Designing a nanobody against a bacterial nitrate reductase

A tryptophan, the only one in the target sequence, sits in a helix at the site considered here. The target is nitrate reductase from a Rhodospirillaceae bacterium, and the sequence may be just one domain of the protein.

Target sequence: MFSNPKKQNADHTNRVKALVRDIWGIDEGVVIMVSELKCYEDGCPELETVVVLMDEGAQPKTIKINKCLSEIDVKTISSHCPA

Starting nanobody: QVQLQESGGGSVQAGGSLKLSCAASGRTSSIRVYGWFRQAPGQDREFVATIYKSGYTYYADSVKGRFTISRDNAKNTGYLQMNSLKPEDTAVYYCAASVGRGAINEEEYEYWGQGTQVTVSS

Predicted starting complex, target first:
Amino acid sequence: MFSNPKKQNADHTNRVKALVRDIWGIDEGVVIMVSELKCYEDGCPELETVVVLMDEGAQPKTIKINKCLSEIDVKTISSHCPA
Amino acid sequence: QVQLQESGGGSVQAGGSLKLSCAASGRTSSIRVYGWFRQAPGQDREFVATIYKSGYTYYADSVKGRFTISRDNAKNTGYLQMNSLKPEDTAVYYCAASVGRGAINEEEYEYWGQGTQVTVSS
């Protein structure tokens, strides 16, 4: 049985958003955006995950994780907790 | 504000199973994450497993596939099912909880139980 790639990626996106909120303790009013992007910089030919925290009235915080969405787990998110 | 009480510890032969419970009382609706840690004699306390309110789980490599963490939010109780126990699993097991953030580091957890002894004989 073939899985739907778009559904799988959406499931991983929702998983990462939920874990980010829980592990980093992000308030419900903060919008969490998670994107998987191709990295085109020198020495970075792989996919990366970008997490953006948008709190109304504050500057957005951007956290880059040099892993594709499916490779992100609790340990990964814990080690990238913003200060 | 939150009190945790472990139960279900005891002695078992290698290859056996035990199920630990962690009953939470007080302001339990605020608990975001339950964690289990353990401390063997002469060792530092180590991470075992964590479960979030969302249902997502994470395990230490040494227990993955043998232990299952779960929670019952209606009963305000966390559980650790331990199968295929080894003598190396012998330790005091601690339930921990956090209302804020938490993952694999014990410093992230605000509330702790008293611990329950698990002994696995060869």

Residues are numbered sequentially along each chain, without an antibody numbering scheme. All structures and outcomes here come from predictions of the complex, and none is measured. Each trial alters the template, meaning the best design so far. The first template is the starting nanobody, which has no reliable predicted position on the target.

Q: Trial 1 makes G102A in the binder's CDR3 loop. What does the added methyl group do?

A: The variant scores below the template and is dropped. Neither the glycine nor the alanine version is placed reliably on the target, so contacts cannot explain the difference.

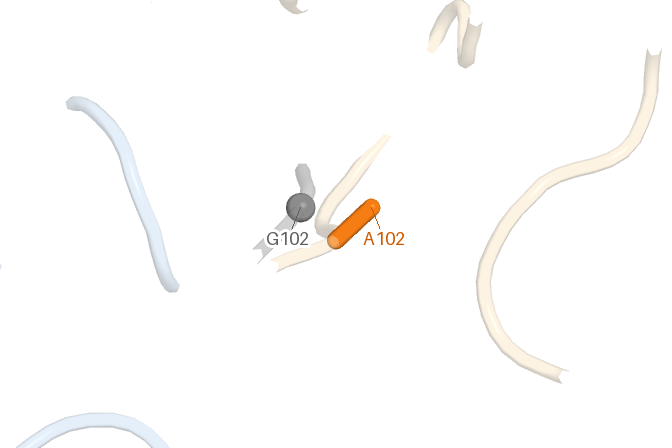
G102A is shown with the old residue gray and the new one orange, while target residues, blue in close-ups, are too distant to appear. These views use one predicted model apiece and draw its polar contacts as dashes; the text counts only contacts that most of the models share.

Q: Trial 2 combines R32I/Y52M/Y58K across CDR1 and CDR2. How does it fare?

A: It comes out behind in the prediction, and the template stays. The binder gives up two aromatic rings and moves a positive charge from CDR1 to CDR2. Its placement remains uncertain, and no single substitution can be blamed.

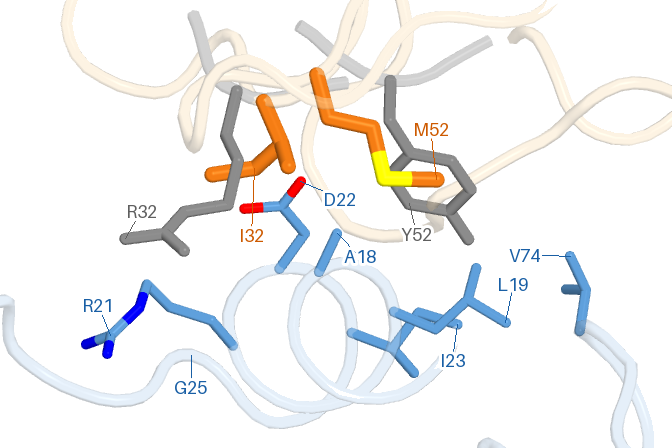
Y52M and R32I are shown with target residues including Leu19, Asp22, Ile23 and Val74.

Q: Trial 3 makes Y52G/K53R/I104Q, the first two in CDR2 and the last in CDR3. What follows?

A: The set is computed to be unfavorable and is discarded. Replacing binder Tyr52 and Ile104 removes nonpolar surface, which may matter, but there is no dependable model of the complex to support that inference.

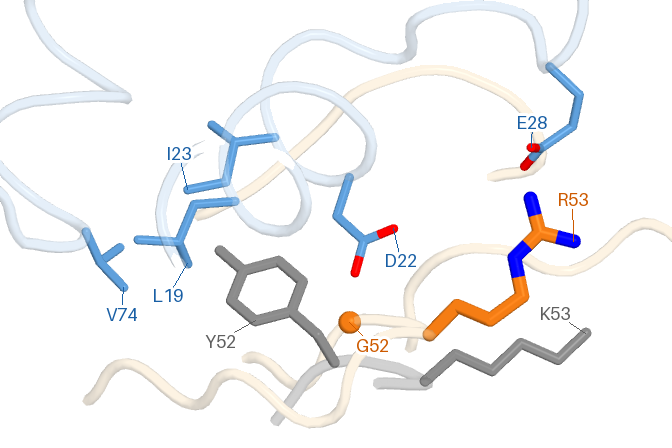
Y52G and K53R are shown with target Leu19, Asp22, Ile23, Glu28 and Val74.

Q: Trial 4 puts a long, positively charged side chain into CDR3 with G102K. What is the result?

A: It underperforms in silico, leaving the template unchanged. Alanine and lysine both restrict a backbone that glycine leaves flexible, but with the binder's position still unresolved, the cause is unknown.

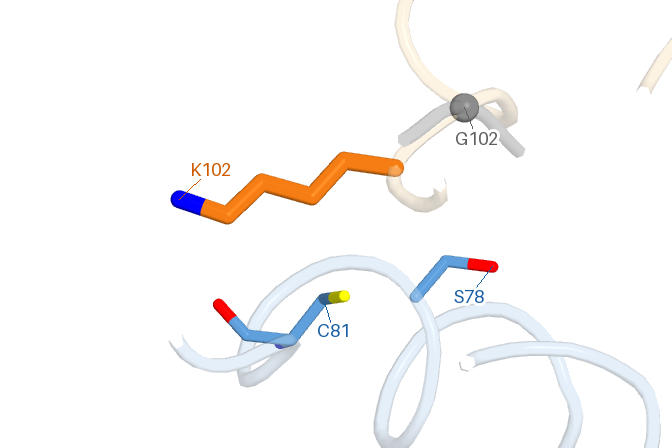
G102K is shown near target Ser78 and Cys81, with the old binder laid onto the new pose.

Q: Trial 5 swaps a CDR2 ring for a branched aliphatic side chain with Y56I. How does it compare?

A: It scores about level with the template and is not adopted. The model now places the binder, with its Ile56 resting against target Ala18. This nonpolar pairing is chemically reasonable but brings no clear gain.

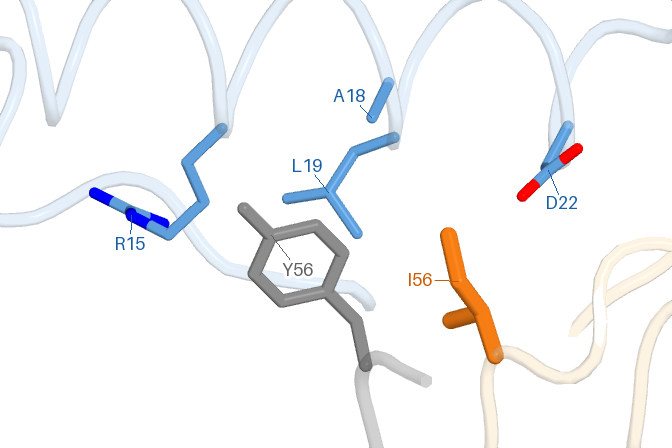
Y56I is shown with target Arg15, Ala18, Leu19 and Asp22.

Q: Trial 6 alters CDR2 with S54P/Y56N/Y58S. What does the prediction say?

A: The combination is predicted to be damaging and is set aside. Proline constrains the loop, while two tyrosines become small polar residues. Neither design docks convincingly, so the loss cannot be traced to a contact.

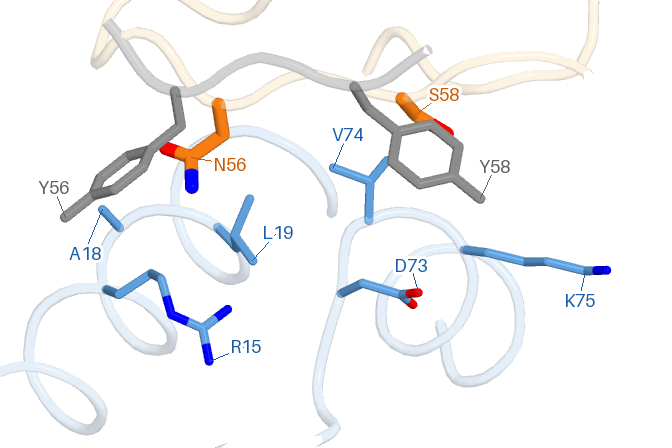
Y56N and Y58S are shown with target Arg15, Ala18, Leu19, Asp73, Val74 and Lys75.

Q: Trial 7 changes the same positions with S54I/Y56L/Y58N. What happens?

A: The variant scores below the template, which stays. Aliphatic side chains at binder positions 54 and 56 leave the docking uncertain. Every set that replaces binder Tyr58 has fallen behind, but none tests that position alone.

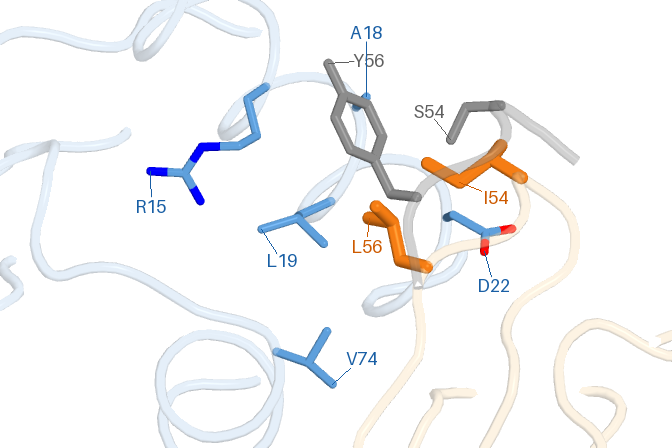
Y56L and S54I are shown with target Arg15, Ala18, Leu19, Asp22 and Val74.

Q: Trial 8 removes a hydroxyl from CDR3 with Y109F. How does it fare?

A: It comes out ahead in the prediction and becomes the template. The binder now has a credible position on the target, yet its Phe109 makes no consistent contact there. The effect may be indirect, perhaps through the shape of CDR3.

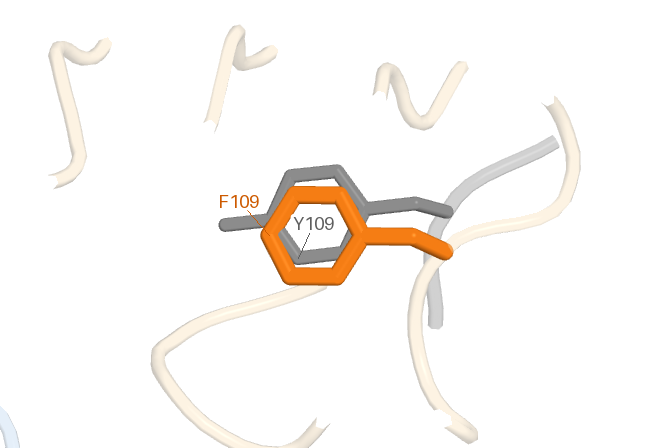
Y109F is shown, with no target residue near enough to draw.

Q: Trial 9 makes the same chemical change in CDR2 with Y52F. What is the effect?

A: The variant scores far above the template and replaces it. Binder Phe52 lies against target Leu19, Asp22, Ile23 and Val74, just as Tyr52 does in the previous design. This helical patch is mostly nonpolar, so it plausibly prefers a ring with no hydroxyl to bury. Elsewhere, binder Arg101 gains a hydrogen bond to the backbone of target Pro82, and binder Arg32 loses its packing against target Asp22.

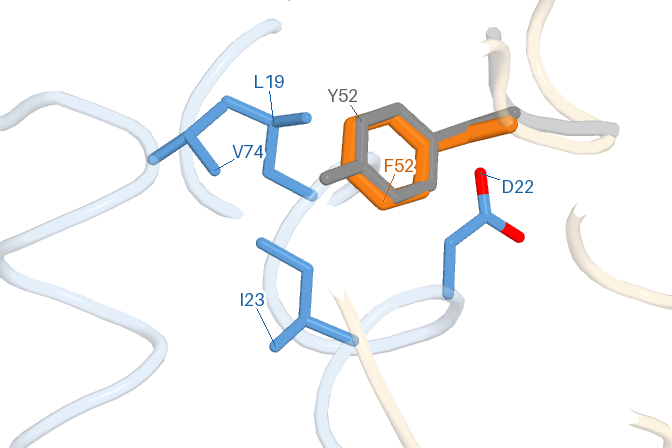
Y52F is shown with target Leu19, Asp22, Ile23 and Val74.

Q: Trial 10 spans CDR2 and CDR3 with S54L/Y56T/R101P. How does it compare?

A: It outperforms the template in silico, and all three substitutions are carried forward. Binder Leu54 gives up serine's side-chain hydrogen bond to target Asp22, but keeps the backbone one and packs against that residue. Where binder Tyr56 leans on target Arg15, Ala18 and Leu19, the smaller Thr56 sits against target Asp22 and Ile23, hydrogen bonding to the aspartate through both backbone and hydroxyl. The backbones of binder Lys53 and Gly55 join in, suggesting that CDR2 now cradles the carboxylate.

In CDR3, Pro101 preserves arginine's packing against target Trp24 and Cys81 but loses the bond to target Pro82. Binder Arg32 moves its hydrogen bond from the backbone of target Arg21 to that of Asp22 and leaves target Gly25, while binder Phe52 leaves target Leu19. The rearrangement around the aspartate is a likely source of the gain, though no substitution is isolated.

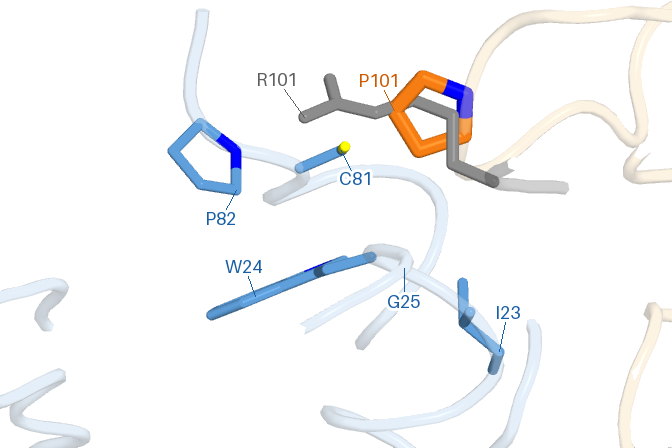
R101P is shown with target Ile23, Trp24, Gly25, Cys81 and Pro82.

Q: Trial 11 adds a negative charge to CDR3 with N105E. What comes of it?

A: It is predicted to be tolerated, with about the same standing, so the template stays. Binder Asn105 has no lasting target contact, whereas Glu105 forms a salt bridge with target Lys75. The attraction may do little more than repay the cost of taking water from both charges.

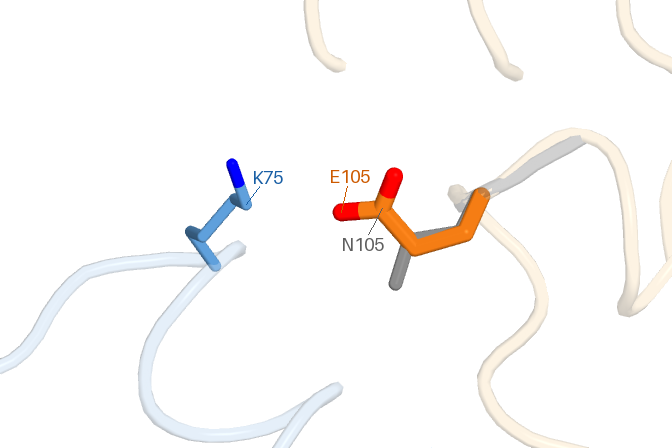
N105E is shown with target Lys75.

Q: Trial 12 combines G100R/G102A/N105E within CDR3. What is the outcome?

A: The set is computed to be favorable and gives the new template. Like the glycine it replaces, binder Ala102 hydrogen bonds through its backbone to target Ser78 and the backbone of target Ile23, and it adds packing against target Ser78 and Cys81. Binder position 100 has no regular partner as either glycine or arginine, and binder Glu105 only grazes target Lys75.

The new packing is a plausible explanation, but alanine cannot take sole credit. G102A alone falls behind on the starting nanobody, so any benefit appears to depend on the surrounding sequence.

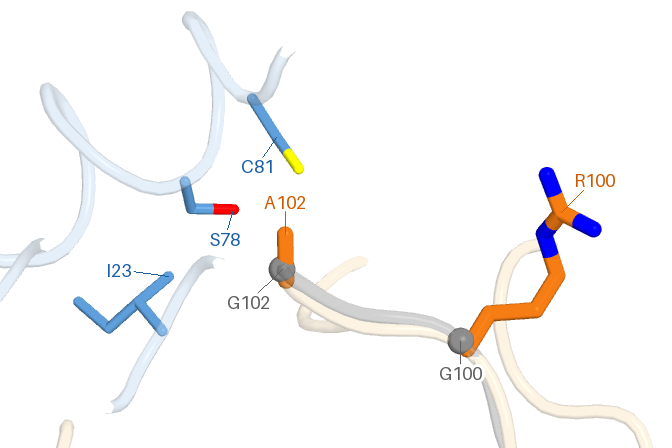
G102A and G100R are shown with target Ile23, Ser78 and Cys81.

Q: Trial 13 changes consecutive CDR2 residues with L54N/G55N/T56I. How does the design respond?

A: It falls far behind in the prediction and is discarded. In the template, all three binder residues hydrogen bond to target Asp22 through their backbones, whereas the variant cannot be placed reliably. Isoleucine, tolerated at position 56 in the starting nanobody, now displaces a hydroxyl that bonds to the aspartate. Losing Gly55 may also distort the turn, but these effects cannot be separated.

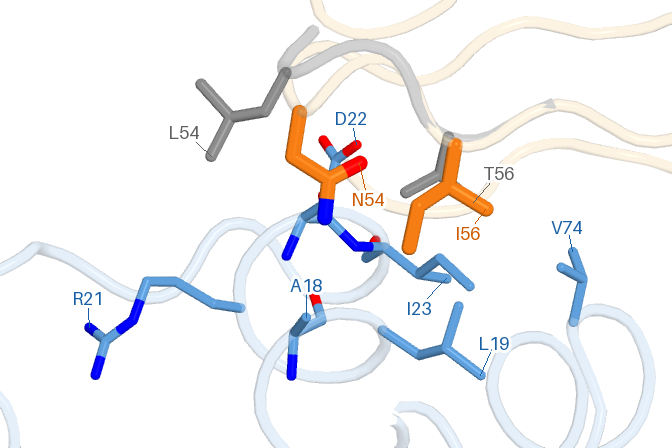
T56I and L54N are laid onto the earlier design's pose, near target residues including Leu19, Asp22 and Ile23.

Q: Trial 14 makes R32S/F52I/L54F across CDR1 and CDR2. What is predicted?

A: The set is predicted to be severely damaging, and the template stays. In the template, binder Arg32 bonds to the backbone of target Asp22, binder Leu54 lies against that aspartate, and binder Phe52 rests on target Ile23. The variant has no trustworthy docked position. Removing a ring at 52 while adding one at 54 may spoil the loop's fit, though the individual costs are unknown.

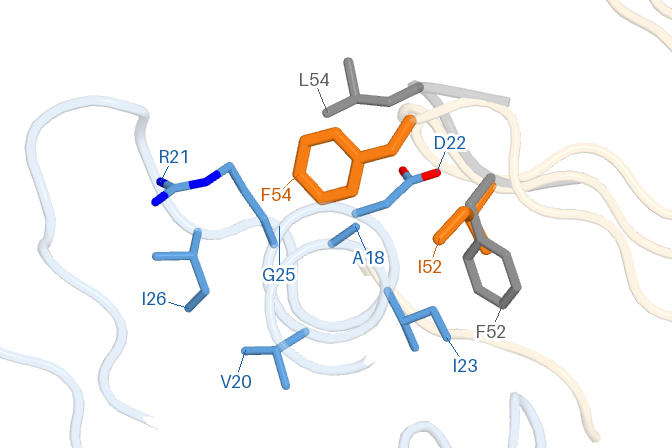
L54F and F52I are laid onto the earlier design's pose, near target residues including Arg21, Asp22 and Ile23.

Q: Trial 15 exchanges one basic CDR2 residue for another with K53R. How does it score?

A: It comes out about even and is not kept. Both lysine and arginine bond to target Asp22 through the backbone, which probably explains why the swap matters little. Binder Phe52 picks up contact with target Val74 without a clear benefit.

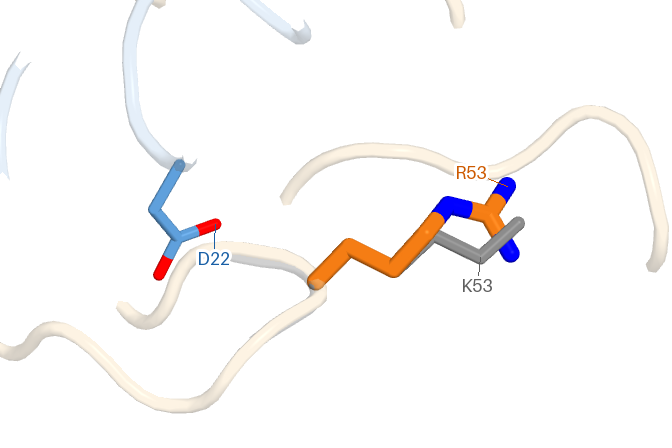
K53R is shown with target Asp22.

Q: Trial 16 removes a positive charge from CDR1 with R32L. What happens?

A: The substitution is computed to be neutral, and the template is retained. Binder Leu32 loses arginine's hydrogen bond to the backbone of target Asp22 and finds no stable partner, while binder Phe52 gains packing against that aspartate. The bond seems dispensable, which suggests that its loss alone does not account for trial 14.

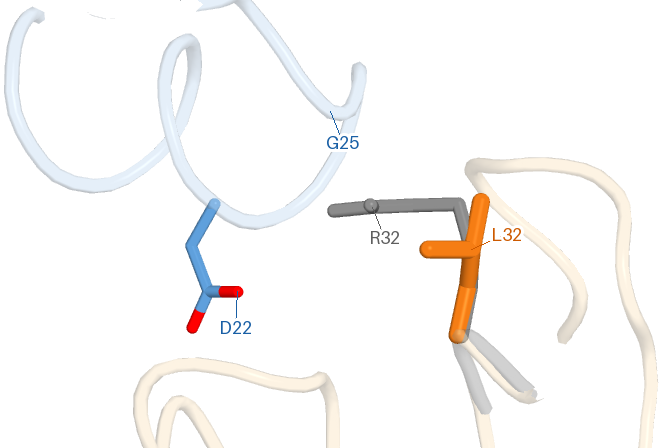
R32L is shown with target Asp22 and Gly25.

The best design overall comes from trial 12 and carries Y52F/S54L/Y56T/G100R/R101P/G102A/N105E/Y109F. It scores far above the starting nanobody, and its interface is predicted with confidence.

Final nanobody: QVQLQESGGGSVQAGGSLKLSCAASGRTSSIRVYGWFRQAPGQDREFVATIFKLGTTYYADSVKGRFTISRDNAKNTGYLQMNSLKPEDTAVYYCAASVRPAAIEEEEFEYWGQGTQVTVSS

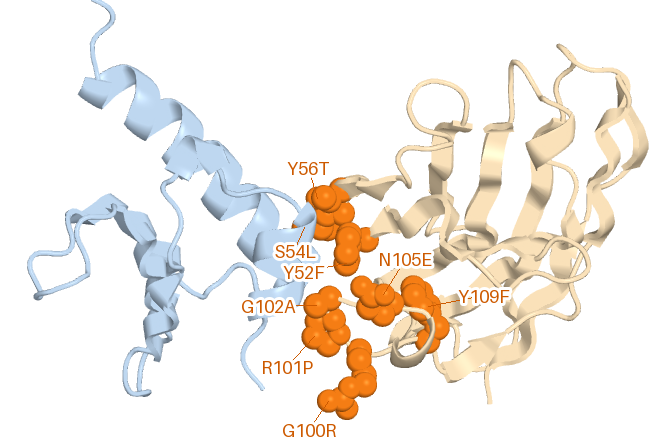
The whole final complex is shown with the target pale blue, the binder pale orange and the side chains that differ from the start as orange spheres.

The predictions favor a binder that wraps target Asp22 in the backbone of CDR2 positions 53 to 56, with leucine at 54, glycine at 55 and a threonine hydroxyl at 56 in the best design. Beside this turn, they strongly prefer phenylalanine to tyrosine at binder position 52, against target Ile23. Phenylalanine is also preferred at binder position 109, apparently for an indirect reason.

The rest of the modelled interface relies largely on packing. Binder Tyr58 covers target Val74 and Lys75, and binder Ile104 meets target Lys75 and Ser78. Compact nonpolar residues appear to suit the stretch of CDR3 where Pro101 touches target Trp24 and Cys81 and Ala102 sits against target Ser78 and Cys81, although both show gains only within combinations.

The predictions give little reward for a salt bridge to target Lys75, and they accept leucine at binder position 32 and arginine at 53. They argue against combined changes that strip the ring from binder position 52 or 58, or that replace the residues cradling target Asp22 at binder positions 54 to 56.